The target is a bacterial PPC domain-containing protein.

Target sequence: MKAKWAKVVSSNILVTRLPPGADVIESLEQVLKEAGIRTATIVSCIGSLRSASFHIAVPADNPVGASYSEPIGVNGPLELLGGQGTVGPDEHGDIFIHLHAVFSDGKGNLRGGHLVKGANPVLITCEITMADLEGAHIERRYDPEVDMAVFDIHKQQG

Starting nanobody, numbered sequentially along the chain: QVQLQESGGGLVQPGGSLRLSCAASGRTGRIVVASWFRQAPGKEREFVAVADLIVDTTFYADSVQGRFTVSRDDAKNTVYLQMNSLKPEDTAVYYCAIIDSSRPGNYYDYWGQGTQVTVSS

This is the structural model for those sequences.
Amino acid sequence: MKAKWAKVVSSNILVTRLPPGADVIESLEQVLKEAGIRTATIVSCIGSLRSASFHIAVPADNPVGASYSEPIGVNGPLELLGGQGTVGPDEHGDIFIHLHAVFSDGKGNLRGGHLVKGANPVLITCEITMADLEGAHIERRYDPEVDMAVFDIHKQQG
Amino acid sequence: QVQLQESGGGLVQPGGSLRLSCAASGRTGRIVVASWFRQAPGKEREFVAVADLIVDTTFYADSVQGRFTVSRDDAKNTVYLQMNSLKPEDTAVYYCAIIDSSRPGNYYDYWGQGTQVTVSS
């Protein structure tokens, strides 16, 4: 196995606060567009959600042995304990936000997974910290080894 | 293959109402997220509304909050946008977009071709 890696520089650390009702992913896309940032890491994402929908990994009969579940929905109130992710363009130039999060429900159970776009509205507040990434090629591309699009990471040339 | 068709657009006076429909045909999984966007001439496409159809939550752009409502009819595999108190600023081509349960929810899997809404003062 060969890990692909690159050294990066961050020239900006961006913080945003999302208000009640805002969808986490939809709002992040707008913030990134307004800030002119296309490649970033999400280093902190905390707050509360009215509800959440997400995928988890489940066993599957394919060469990888796993796939995304159907979306799972959880009603709130939810305490958003943390979220992390990678942001970068796909092959068509559209921004892809790969965000995983963990939250506790009103019974104290921990739930979480790969967040579904449009399906994670803020309850009270959501504060998100991101750092832009310079000096690397980070792009969501189809990888035939895993038969899905994943982030391809390598050193930026010139 | 899945196709989305918007309908229900047209010409309406300020203060009027329209209901847009977005019908999905072809082989699809369950619709899990449905969104509406619009694009006025010379402007960028903008977000209007999104519905999480798993837990029945919605989010609306500030410009339409309180005037527009997303709903669905599962039997018809159709999503609706009810637009009330229409203003000239609402004039645009309206697009629907969905996320299908059979795919990871990172992108809208399918987009409609759009329907024109014109609010004439």

All structures and binding effects here are computed, and none comes from experiment.

The first mutant carries R30S, V32L and R103P. In the nanobody's CDR1, Arg30 forms a salt bridge with target Glu70 and Val32 rests on Pro71, while Arg103 in CDR3 grazes target His55. The mutant is predicted to bind worse. It has no reliable pose, perhaps partly because serine cannot replace the charge pair.

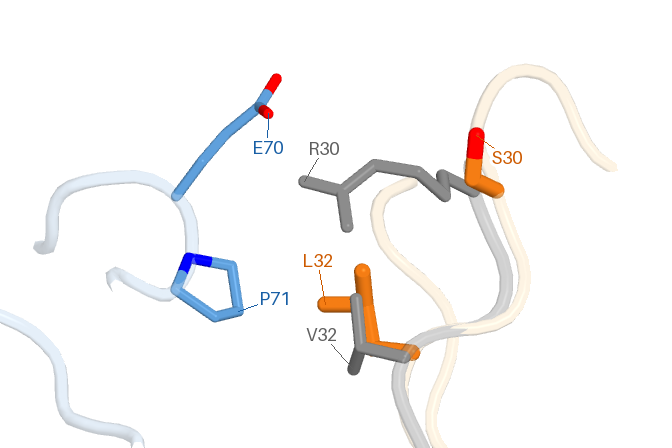
V32L and R30S overlaid on the earlier pose, with old side chains gray, new ones orange, and target Glu70 and Pro71 blue. Each close-up shows one of several predicted models, with close polar atoms joined by dashes; only those that persist from model to model count as bonds in the text.

Again from the start, S101F, G105H and Y108W alter CDR3. Ser101 brushes target Glu70 and Pro71, the Gly105 backbone hydrogen-bonds to target His55 and Lys117, and Tyr108 bonds to target Glu26 and leans on Lys117. The modelled interface deteriorates. No clear placement emerges, and three larger rings may crowd the loop.

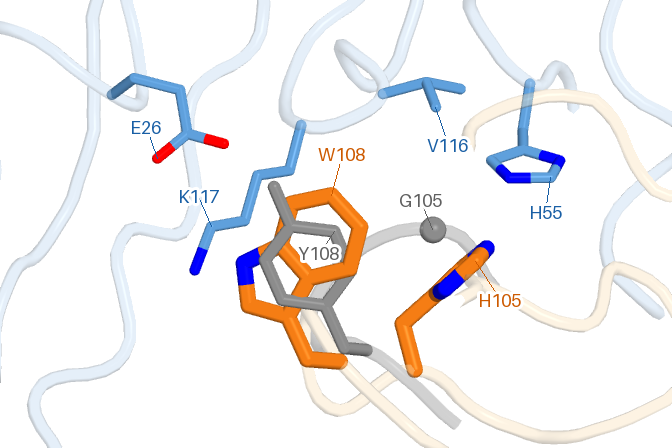
Y108W and G105H on the earlier pose, beside target Glu26, His55 and Lys117.

Next come D100A, N106D and D109T. Neither aspartate has a steady partner, while binder Asn106 lies against target Phe96 and hydrogen-bonds to His114. The combination is computed to be strongly favorable and becomes the current lead. Asp106 keeps the Phe96 contact and forms a salt bridge with target Arg140, and Thr109 hydrogen-bonds to target Lys117. The pose shifts: binder Val32 moves from target Pro71 to Val116, Arg30 picks up Pro71, Val33 meets target Gly118, and Gly105 loses its original backbone bonds. Negative charge seems better placed opposite Arg140, though no single edit can claim the gain.

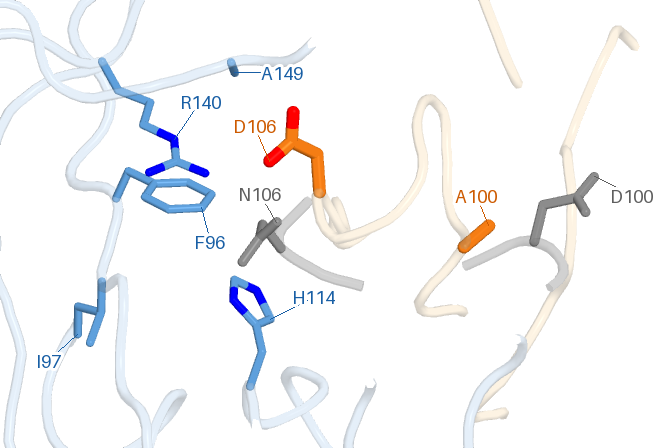
N106D and D100A, with target Phe96, His114 and Arg140.

On this new background, V55Q, R103F and Y107T replace a valine lying on target Gly73 and Val74, an arginine against target Tyr142, and a tyrosine that hydrogen-bonds to target His55 and covers Val116. Predicted binding is much worse, with no dependable pose. Threonine probably cannot span the distance the tyrosine does.

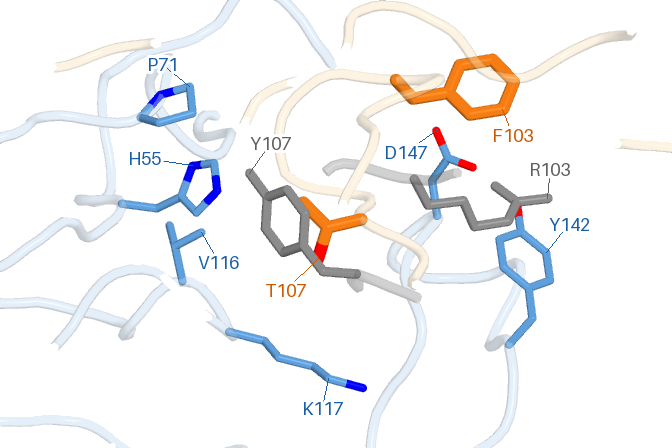
Y107T and R103F on the earlier pose, near target His55, Val116 and Tyr142.

I99M, P104L and G105P all fall in CDR3, where Ile99 touches target Lys117, Pro104 sits against target Tyr68, and the Gly105 backbone bonds to target His114. The modelled interface deteriorates sharply. Moving a proline along the loop could reshape it, but there is no trustworthy pose to confirm this.

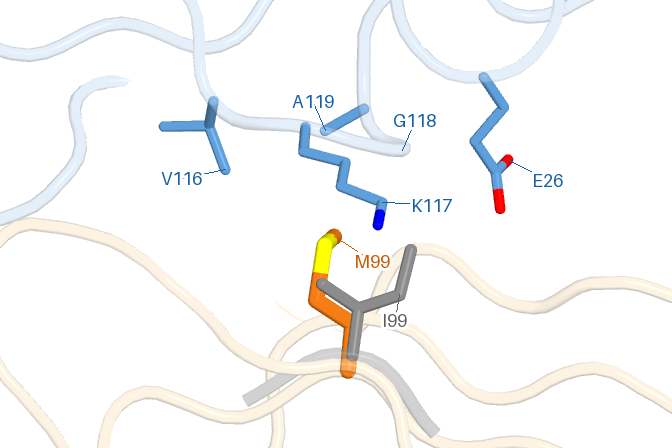
I99M on the earlier pose, near target Val116, Lys117 and Gly118.

V55Y, D106F and Y107L exchange the side chains facing target Val74, Arg140 and His55, respectively. This set is computed to be highly unfavorable. The nanobody finds no settled position, plausibly because hydrophobic replacements supply neither the salt bridge nor the tyrosine's hydrogen bond.

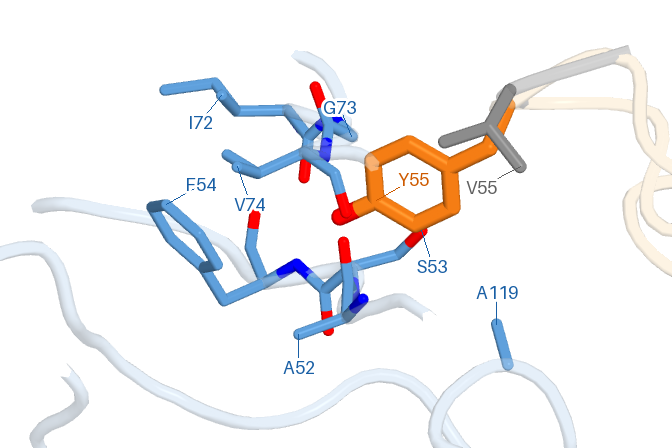
V55Y on the earlier pose, beside target Ser53, Gly73 and Val74.

A100N, D106N and T109D change an alanine with no steady contact and the partners of target Arg140 and Lys117. The mutant is predicted to bind far worse, and its placement is uncertain. It restores two starting residues, which suggests that Asp106, Thr109 or both contribute to the earlier gain.

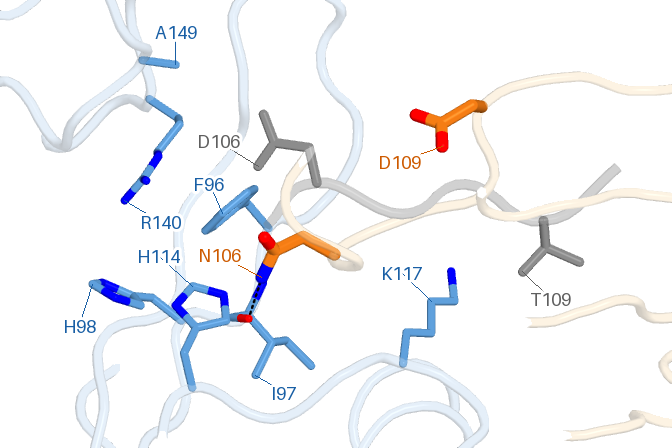
D106N and T109D, with target Phe96, Lys117 and Arg140.

Another mutant combines V33Y, I54F and Y107L. Binder Val33 lies over target Gly118 and Ala119, Ile54 over target Ser53 and Pro71, and Tyr107 over target His55 and Val116. The computed effect is strongly unfavorable, leaving no convincing pose. Aromatic rings may be too bulky at the first two sites, and the tyrosine's hydroxyl is gone again.

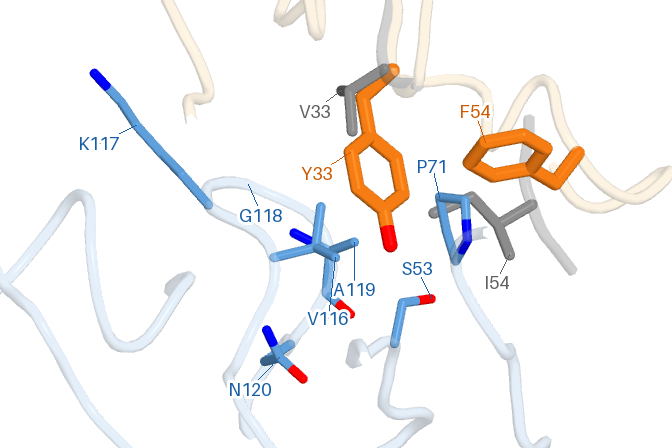
I54F and V33Y on the earlier pose, near target Ser53, Pro71, Gly118 and Ala119.

D52R, T58A and G105P follow. In CDR2, Asp52 only skims target Ser51, Ser53 and Ala119, and Thr58 has no stable partner; in CDR3, Gly105 has its backbone bond to target His114. The modelled interface improves, making this the current lead. Arg52 hydrogen-bonds to the backbone of target Gly118 and lies along Ala119 and Pro121. Pro105 nestles against target Tyr68 and His114, and its neighbor Pro104 gains contact with target His55. Arginine's reach and proline's rigid ring may both help. G105P also appeared in an unfavorable mutant, so its effect cannot be read apart from the accompanying edits.

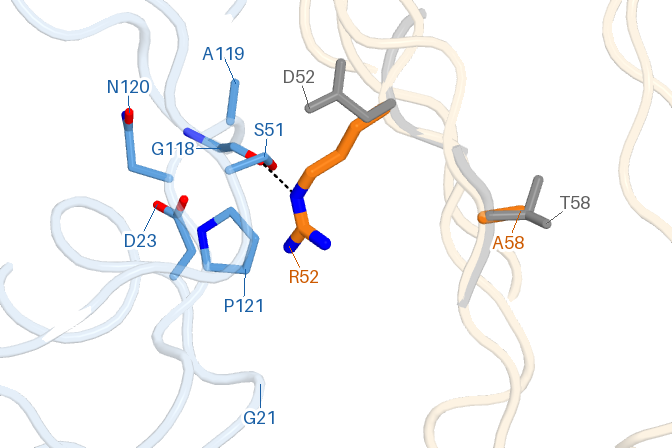
D52R and T58A, with target Gly118, Ala119 and Pro121.

With those edits retained, R30V, V55A and Y107I replace the arginine paired with target Glu70, the valine spanning target Ser51 and Gly73 through Asn75, and the tyrosine bonded to target His55. Binding is predicted to be much worse. No pose is well defined, possibly because two polar links and some nonpolar surface disappear together.

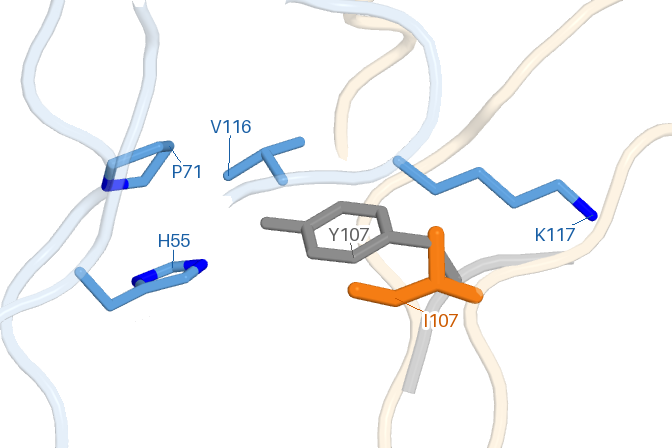
Y107I on the earlier pose, beside target His55 and Val116.

V33I, R52Q and D106N involve the two binder residues over target Gly118 and Ala119, plus the aspartate paired with target Arg140. The modelled interface deteriorates greatly. Ile33 keeps the valine's contacts, and Gln52 retains the backbone bond and target Pro121 but loses Ala119. Asn106 only grazes target Phe96 and Arg140. With so much else preserved, the missing salt bridge is the likeliest cause.

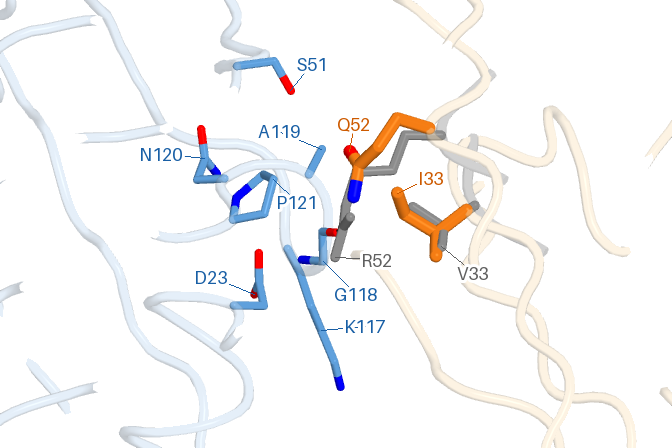
R52Q and V33I, with target Gly118, Ala119 and Pro121.

R30V, I54M and D106W act on the charged partners of target Glu70 and Arg140, and on the isoleucine against target Ser53 and Pro71. Together they are computed to be very unfavorable. The pose is unresolved, and removing both salt bridges is a reasonable explanation.

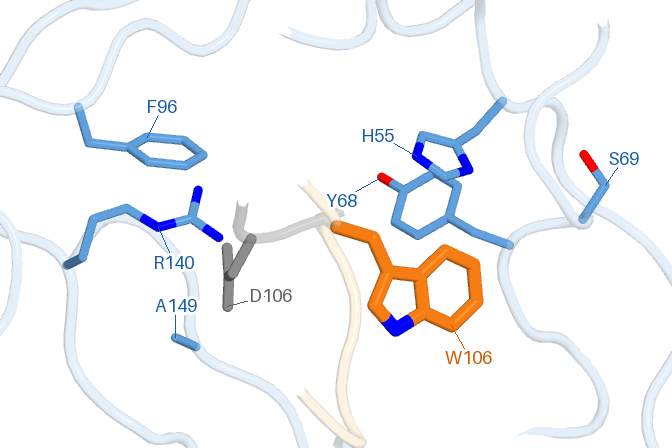
D106W, with target Tyr68, Phe96 and Arg140.

V33I, R52T and F59Y revisit the pair over target Gly118 and alter binder Phe59, which rests on target Arg50. The mutant is expected to bind far worse and cannot be placed reliably. Two edits are conservative, so suspicion falls on threonine, probably too short to stand in for Arg52.

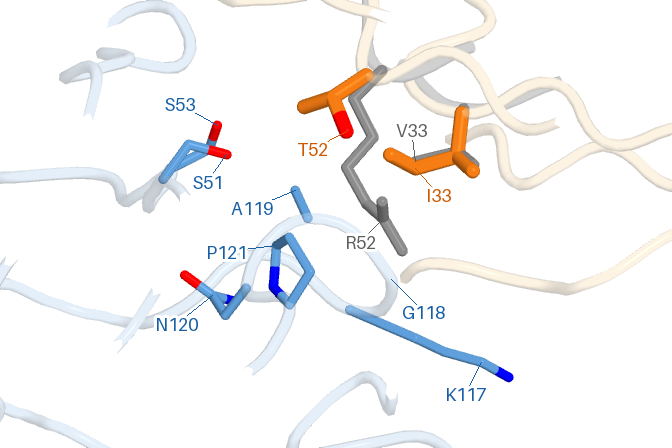
R52T and V33I, with target Gly118, Ala119 and Pro121.

R52L, I99Q and Y107H change the residues that meet target Gly118, Lys117 and His55, respectively. There is a large deterioration in the modelled interface. Leu52 keeps only target Pro121, while Gln99 stays against Lys117 and adds a bond to its backbone. His107 moves to target Phe96 and makes a backbone hydrogen bond with Lys117. Binder Pro104 regains target Tyr68, but Ile54 leaves target Ser53 and Asp106 loses its salt bridge. The new bonds apparently do not repay those lost.

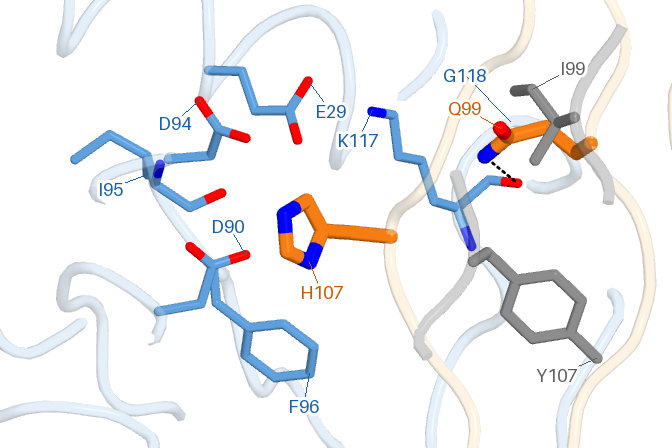
Y107H and I99Q, with target Phe96 and Lys117.

In the mutant with I54V, F59Y and T109I, the outgoing isoleucine touches target Ser53 and Pro71, the phenylalanine touches target Arg50, and the threonine hydrogen-bonds to target Lys117. Predicted binding is much worse, without a credible pose. Isoleucine lacks the hydroxyl of Thr109, which may matter, though the contacts do not explain so large an effect.

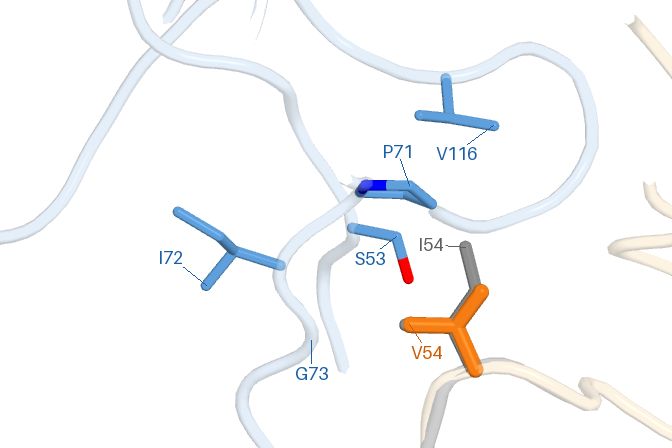
I54V on the earlier pose, near target Ser53 and Pro71.

I99Y, P105Q and Y107D replace the isoleucine on target Lys117, the proline against target Tyr68 and His114, and the tyrosine on target His55 and Val116. These edits are computed to be strongly unfavorable. No firm pose remains, perhaps because CDR3 gives up both rigidity and ring packing.

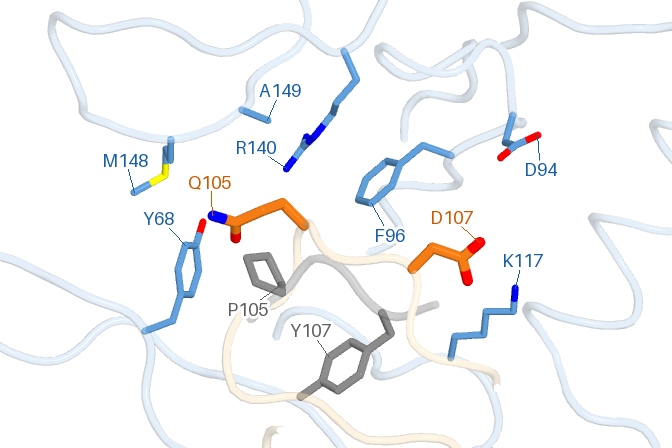
P105Q and Y107D, with target Tyr68, Phe96, Lys117 and Arg140.

The best design overall carries D52R, T58A, D100A, G105P, N106D and D109T. It is predicted to bind far better than the start, with moderate confidence in the modelled interface.

Final sequence: QVQLQESGGGLVQPGGSLRLSCAASGRTGRIVVASWFRQAPGKEREFVAVARLIVDTAFYADSVQGRFTVSRDDAKNTVYLQMNSLKPEDTAVYYCAIIASSRPPDYYTYWGQGTQVTVSS

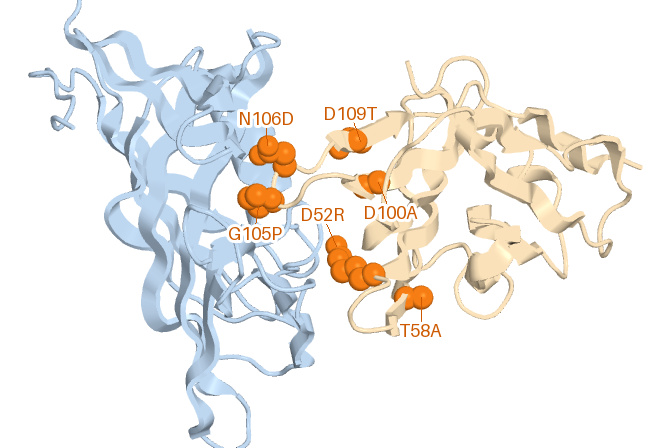
The final complex, with the target pale blue, the binder pale orange and side chains that differ from the start as orange spheres.

The predictions favor a binder that answers two target charges, with Asp106 opposite Arg140 and Arg30 opposite Glu70. Along the target loop from Val116 to Pro121, they favor compact hydrophobic side chains at binder positions 32, 33 and 99, a long hydrogen-bond donor in Arg52, and a small polar Thr109. Around target His55, Tyr68 and His114, the preferred binder surface is made of rings: Pro104, Pro105 and the hydrogen-bonding Tyr107. Binder Ile54, Val55 and Phe59 add nonpolar packing, and Arg103 bonds to the backbone of target Asp147.

The predictions argue against removing either salt bridge, replacing Tyr107, shortening Arg52, or putting aromatic bulk at binder positions 33, 54 and 55. Because every mutant combines several edits, each preference remains an inference.